# Minibinder mutations against a HigA family antidote protein

The target is an addiction module antidote protein of the HigA family, from unclassified Rhodospirillales.

Target sequence: MTTALSSMHPGEFLREVVLPEAGVSKTQIAERLGLSRQSLHAILSERTPVTAKVALKLGRLFGNSPQFWLNLQAEYDVETLSQEMRKELKRIRPILPHAA

Starting binder sequence: MEIYLSLEELRELKEIAKEIASETWREIVSAKAKGKLDKIAEKYEKILKEYFKKYKFYKEQLEENKYDEEQKELLKKILHKIKFIIIFIKTELQ

Predicted starting complex, target first:
Amino acid sequence: MTTALSSMHPGEFLREVVLPEAGVSKTQIAERLGLSRQSLHAILSERTPVTAKVALKLGRLFGNSPQFWLNLQAEYDVETLSQEMRKELKRIRPILPHAA
Amino acid sequence: MEIYLSLEELRELKEIAKEIASETWREIVSAKAKGKLDKIAEKYEKILKEYFKKYKFYKEQLEENKYDEEQKELLKKILHKIKFIIIFIKTELQ
């Protein structure tokens, strides 16, 4: 089973929506973020996560909250890991809250 | 009644969704920089409600598994843009 719908990585939004609007090259963006070109490429290619440090830098450069980038990454991680960890998660029995 | 979109219609919708995502990003970021998010909040609360409905509608179509693989890929990209917009609005305006 593919997770194509659940594979909405923050790199997709950055690559397809934000960077085209920025009007500057990927090289200049990497420089402005203090990232190597390889590190930026890995995010844009959806191979590496947006970390909290990168989310702060992206928020500063592009004017949106770091929480936006982290929320996208969290959605991606929950969806992809839920599929990868399906059997492991089924073995974890929930604890119900005690009646108040 | 089920209404399936043609390959051409899905390509058009994908481009429309990308344009809306770009416009939403520009408007919210600009308003935030100017300290004027309150002036657009009511607009985007209405848009958010509409986009939850659109997301649900197209997700159900994808899950029905009646599109071919190329159509499914386009629909997945459309769903991604809708979901990006929803998350962006909620995060920046709430």

All structures and effects below are computed, not measured, and real binding may differ.

## Design 1: K76→E

K76, in the binder's third helix, rests against target A4. Reversing its charge leaves computed binding essentially unchanged, and the starting binder remains the parent sequence. The glutamate touches target L5 and hydrogen-bonds to S6, perhaps just exchanging one peripheral contact for another.

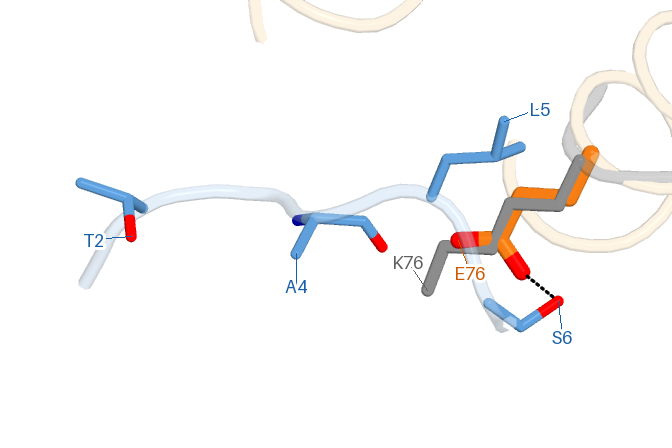
K76→E near target A4, L5 and S6, with the old side chain in gray, the new one in orange and target residues in blue. Only one of the repeated predictions is pictured each time, with dashes for its possible hydrogen bonds; some don't hold up in repeat predictions, and the text doesn't count them.

## Design 2: F84→A

Binder F84, also in helix 3, lies against target M8, E12, F13 and L72. With alanine here, the modelled interface holds steady, and the mutation is not kept. A84 still reaches target M8 and F13, while binder W25, K81 and K83 pick up contacts that may offset the missing ring.

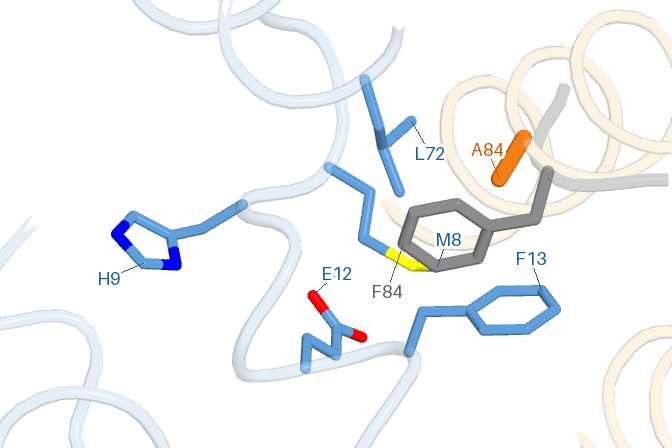
F84→A with target M8, E12, F13 and L72.

## Design 3: H80→R

In helix 3, binder H80 contacts target L5, M8 and E12 and hydrogen-bonds to E12. Arginine is predicted to destabilize the complex severely and is discarded. R80 lies along target S6 to M8 and forms a salt bridge with E12, but binder K77 loses its own bridge to E12 and binder A21 leaves target V17. The longer side chain may be hard to accommodate in this particular sequence.

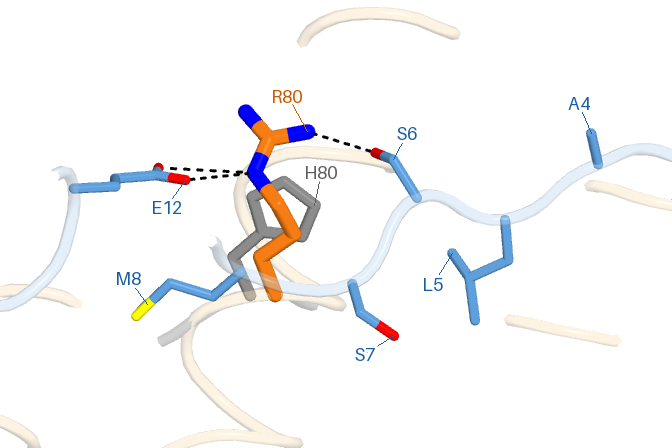
H80→R beside target L5 to M8 and E12.

## Design 4: K59→Q and H80→R

The mutation at H80, the binder's hydrogen-bond partner for target E12, is paired with one at K59, a helix 2 residue without stable target contacts. Computed binding goes down sharply, so neither is retained. Q59 only grazes target S6, and R80 again takes over the E12 salt bridge from binder K77. The glutamine apparently does not compensate for the arginine.

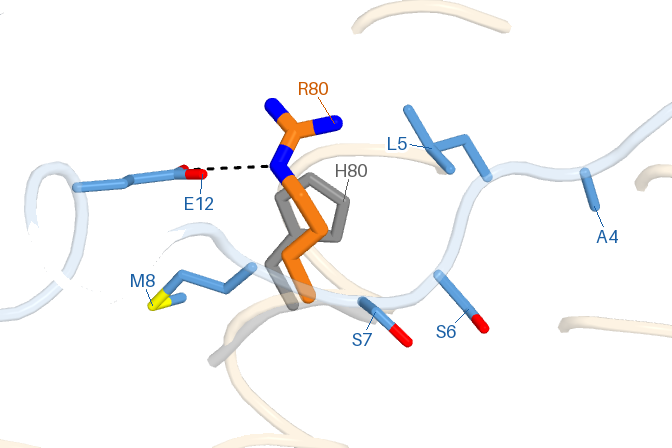
H80→R in the double mutant, near target L5 to M8 and E12.

## Design 5: L62→Y and K83→N

Binder L62 in helix 2 touches target L5, while K83 in helix 3 contacts target M8 and forms a salt bridge with E75. The pair is computed to be unfavorable and is dropped. Y62 still meets L5, but N83 offers only a hydrogen bond to E75. Losing the charge pair is a plausible cause, though the tyrosine could contribute.

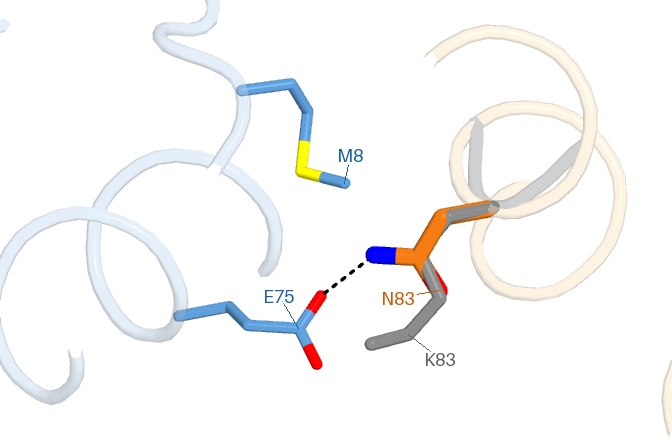
K83→N with target M8 and E75.

## Design 6: E92→R

Near the end of helix 3, binder E92 sits against target N64 and S65, hydrogen-bonding to the serine's side chain and backbone. Arginine is expected to reduce affinity greatly and is not adopted. The model cannot place this binder reliably, so its contacts are unknown. Arginine probably cannot replace glutamate as a hydrogen-bond acceptor here.

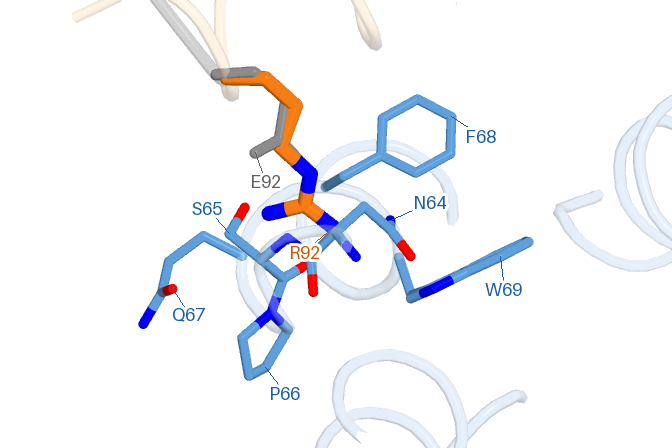
E92→R overlaid on the parent sequence's pose, near target N64 to W69.

## Design 7: K81→E

Binder K81, midway along helix 3, forms salt bridges with target E12 and E16 and touches V17. The modelled interface deteriorates with glutamate, leaving the parent sequence in place. E81 sits near target E12, where like charges likely repel. A new bridge from binder K18 to target E16 does not appear to make up for this.

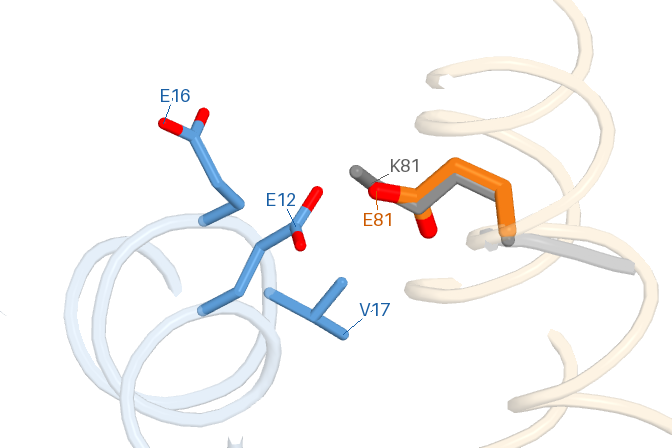
K81→E facing target E12, E16 and V17.

## Design 8: A21→K

A21, in the binder's first helix, packs against target V17. Lysine is computed to be strongly unfavorable and is set aside. No dependable binding pose emerges, but a long, charged side chain plausibly lacks room in this close, nonpolar contact.

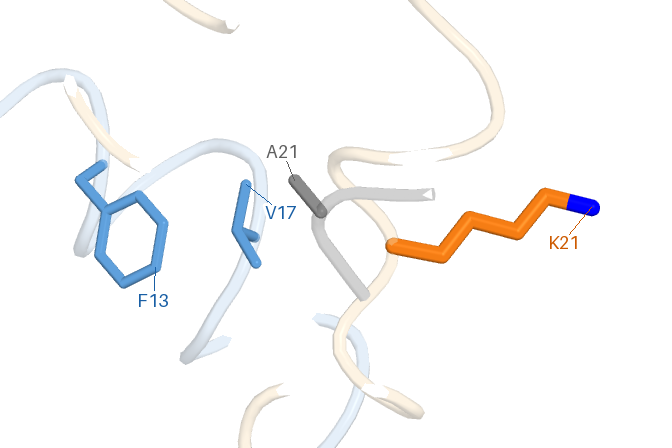
A21→K overlaid on the parent sequence's pose, beside target F13 and V17.

## Design 9: W25→F and K81→F

Binder W25 in helix 1 contacts target F13, V18, E21 and F62, and binder K81 bridges to target E12 and E16. Together, the mutations are predicted to stabilize the complex, and this design becomes the parent sequence. F25 keeps target F13 and V18 and reaches N64, as does binder V29. F81 lies on target E16 and V17, while binder K18 supplies a salt bridge to E16. Better nonpolar packing may be responsible, but neither mutation can be credited alone.

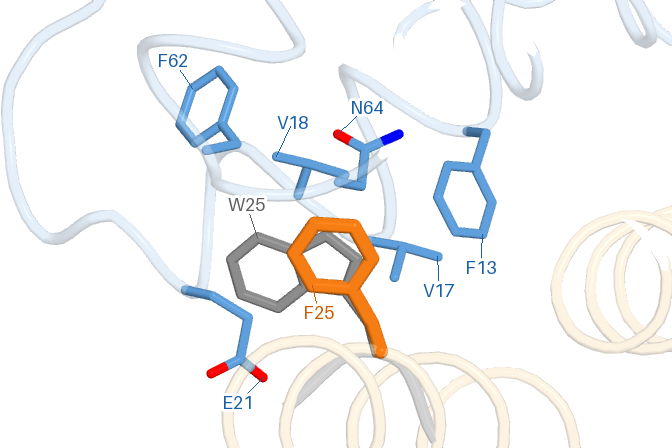
W25→F among target F13, V18, E21, F62 and N64.

## Design 10: V29→A and T91→S

Binder V29 in helix 1 rests on target G63 and N64. Binder T91 in helix 3 touches target Q67 and F68 and hydrogen-bonds to N71. Shortening both is expected to reduce affinity, and the parent sequence stands. A29 merely brushes target F62, and S91 keeps the hydrogen bond but loses Q67. Binder F25 and F88 also part from target N64, suggesting looser packing around that loop.

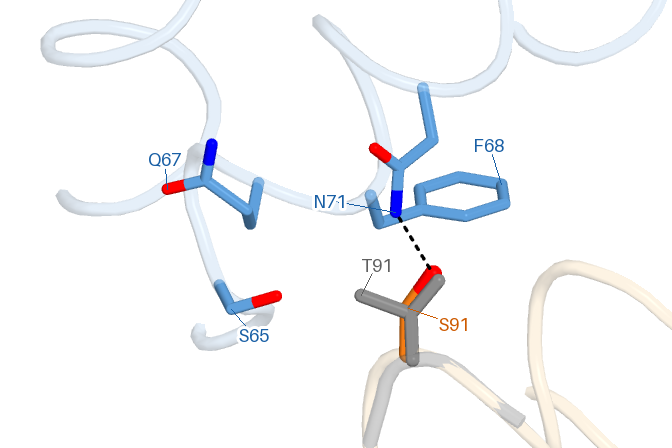
T91→S near target Q67, F68 and N71.

## Design 11: K83→I and F88→I

On helix 3, binder K83 contacts target M8 and pairs with E75, while binder F88 touches target N64 and F68. Computed binding goes down, and the isoleucines are not kept. I83 retains only M8, and I88 only F68. As in design 5, the loss accompanies removal of the E75 salt bridge, though a second mutation again clouds the cause.

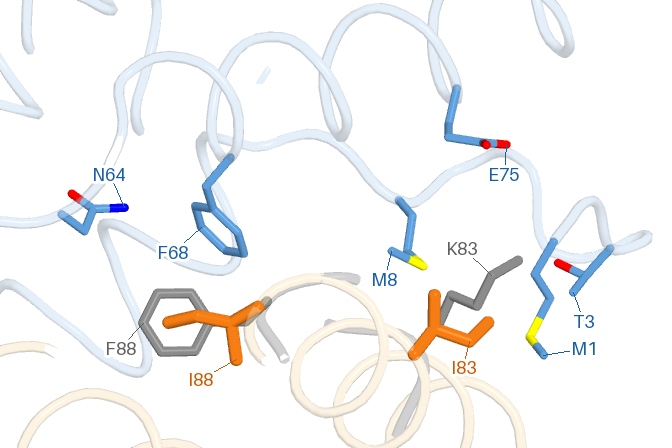
K83→I and F88→I with target M8, N64, F68 and E75.

## Design 12: R26→K and K32→G

In helix 1, binder R26 lies against target E21 and forms a salt bridge with it, while K32 skims target G63 to S65. The modelled interface neither improves nor deteriorates appreciably, so the parent sequence stays. K26 preserves the bridge, and G32 makes no lasting contact. Either positive residue seems adequate opposite E21.

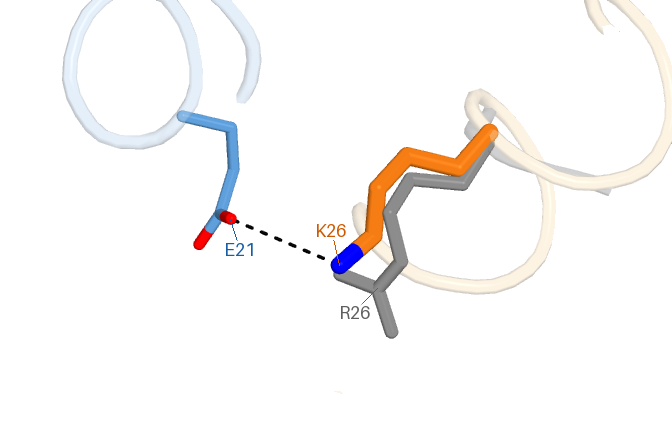
R26→K opposite target E21.

## Design 13: F84→A

Binder F84 contacts target M8, E12, F13 and L72 in a parent sequence that now carries F25 and F81. Here alanine is expected to enhance affinity, and the design becomes the new parent sequence. A84 touches target M8 and F13, while binder Y55 in helix 2 and L79 in helix 3 gain contact with target S6, Y55 through a hydrogen bond. Removing the ring may let the binder settle differently beside F81. Since the same mutation is neutral in design 2, its value appears to depend on the surrounding residues.

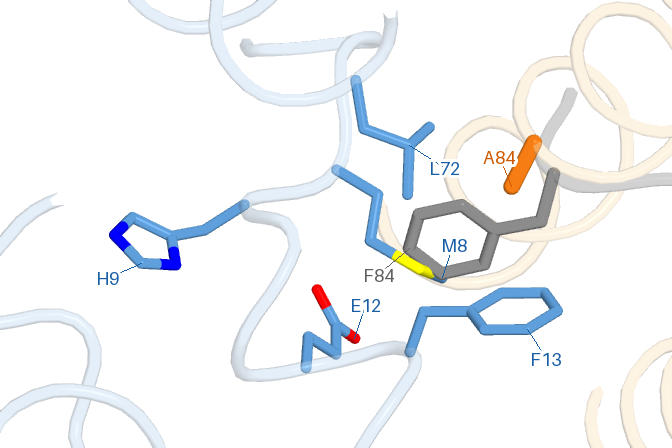
F84→A in the binder carrying F25 and F81, with target M8, E12, F13 and L72.

## Design 14: H80→M and F88→L

Binder H80 now runs along target S6 to M8 and hydrogen-bonds to E12, and binder F88 touches target F68. Computed binding stays about level, and neither mutation is carried forward. M80 keeps S6 and M8 but loses E12, while L88 still meets F68. The histidine's hydrogen bond thus seems dispensable here, perhaps helped by a new one from binder E92 to target N64.

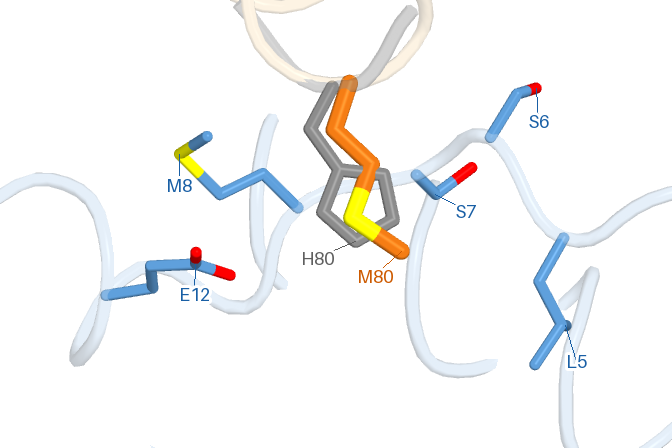
H80→M beside target S6 to M8 and E12.

## Design 15: H80→I and E92→T

These mutations replace the binder's hydrogen-bond partners for target E12 (H80) and the S65 backbone (E92). The modelled interface deteriorates dramatically, and both are rejected. I80 keeps target S6 to M8 without E12, T92 scarcely reaches target N64 and S65, and binder Y55 and L79 lose target S6. Designs 6 and 14 point toward the loss of E92, although branched isoleucine may also fit poorly.

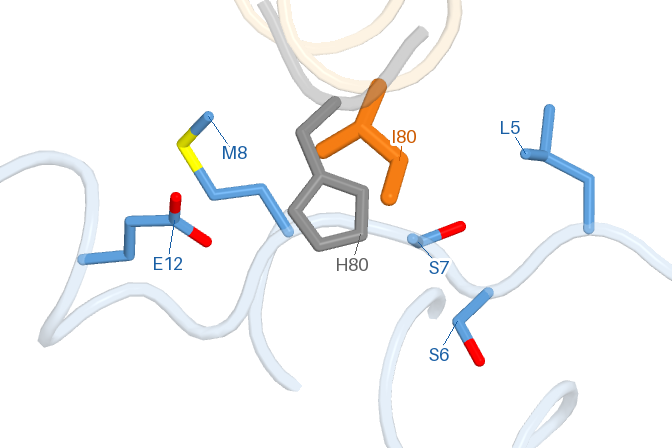
H80→I next to target S6 to M8 and E12.

## Design 16: R26→D and T91→Y

Binder R26 pairs with target E21, and binder T91 contacts target Q67, F68 and N71. The combination is predicted to destabilize the complex and is not retained. D26 puts a negative charge near E21. Y91 keeps a hydrogen bond to N71 but loses F68, and binder Y55 and L79 leave target S6. Repulsion, added bulk or both could be responsible.

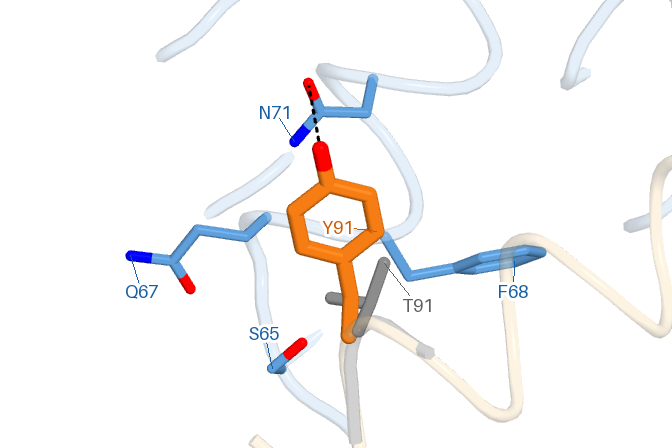
T91→Y with target Q67, F68 and N71.

## Design 17: H80→R

Binder H80 contacts target S6 to M8 and E12, with A84 now one helical turn away. Arginine has little effect on computed binding, and the parent sequence is kept. R80 spans target L5 to M8 and again replaces binder K77 as the salt-bridge partner of E12. That exchange also occurs in designs 3 and 4, so it cannot by itself explain their large predicted losses. The mutations adopted since may give arginine more room.

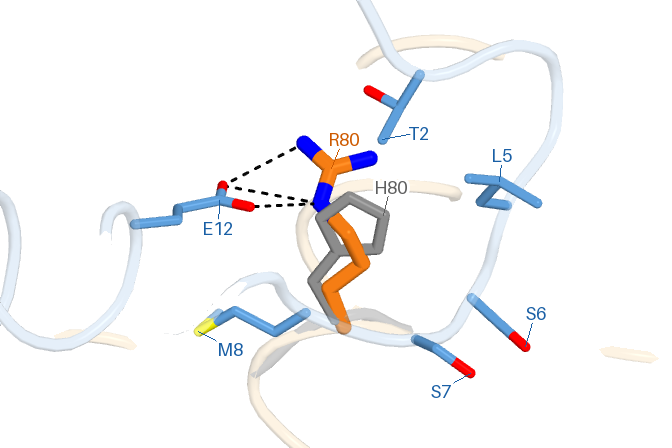
H80→R in the binder carrying F25, F81 and A84, near target L5 to M8 and E12.

## Resulting binder

The best overall is design 13, which carries W25→F, K81→F and F84→A. Its interface is modelled with confidence, and its computed binding is far above that of the starting binder.

Final sequence: MEIYLSLEELRELKEIAKEIASETFREIVSAKAKGKLDKIAEKYEKILKEYFKKYKFYKEQLEENKYDEEQKELLKKILHFIKAIIIFIKTELQ

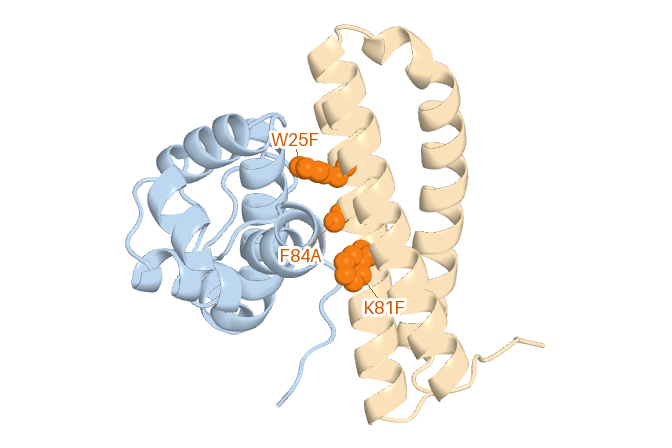
The final complex, with the target in pale blue, the binder in pale orange and side chains that differ from the start as orange spheres.

## What the predictions favor

The predictions favor a nonpolar core on binder helices 1 and 3, covering target M8, F13, V17, V18, F68 and L72. The preferred arrangement combines phenylalanines at binder positions 25 and 81 with alanines at 21 and 84, supported by I87 and F88. Binder V29 and T91 appear suitably sized for the target surface from G63 to N71.

Around this core, the favored binder has a hydrogen-bond acceptor, E92, at target S65, and positive residues facing the target's glutamates: R26 or K26 at E21, K83 at E75 and K18 at E16. Histidine at binder position 80 is a safe choice, since tolerance of alternatives depends on the rest of the sequence.

The model argues most strongly against lysine at binder position 21 and replacement of E92. It also disfavors a negative charge at 81 and, on evidence from paired mutations only, a negative charge at 26, loss of the charge at 83, and shrinking 29 and 91 together.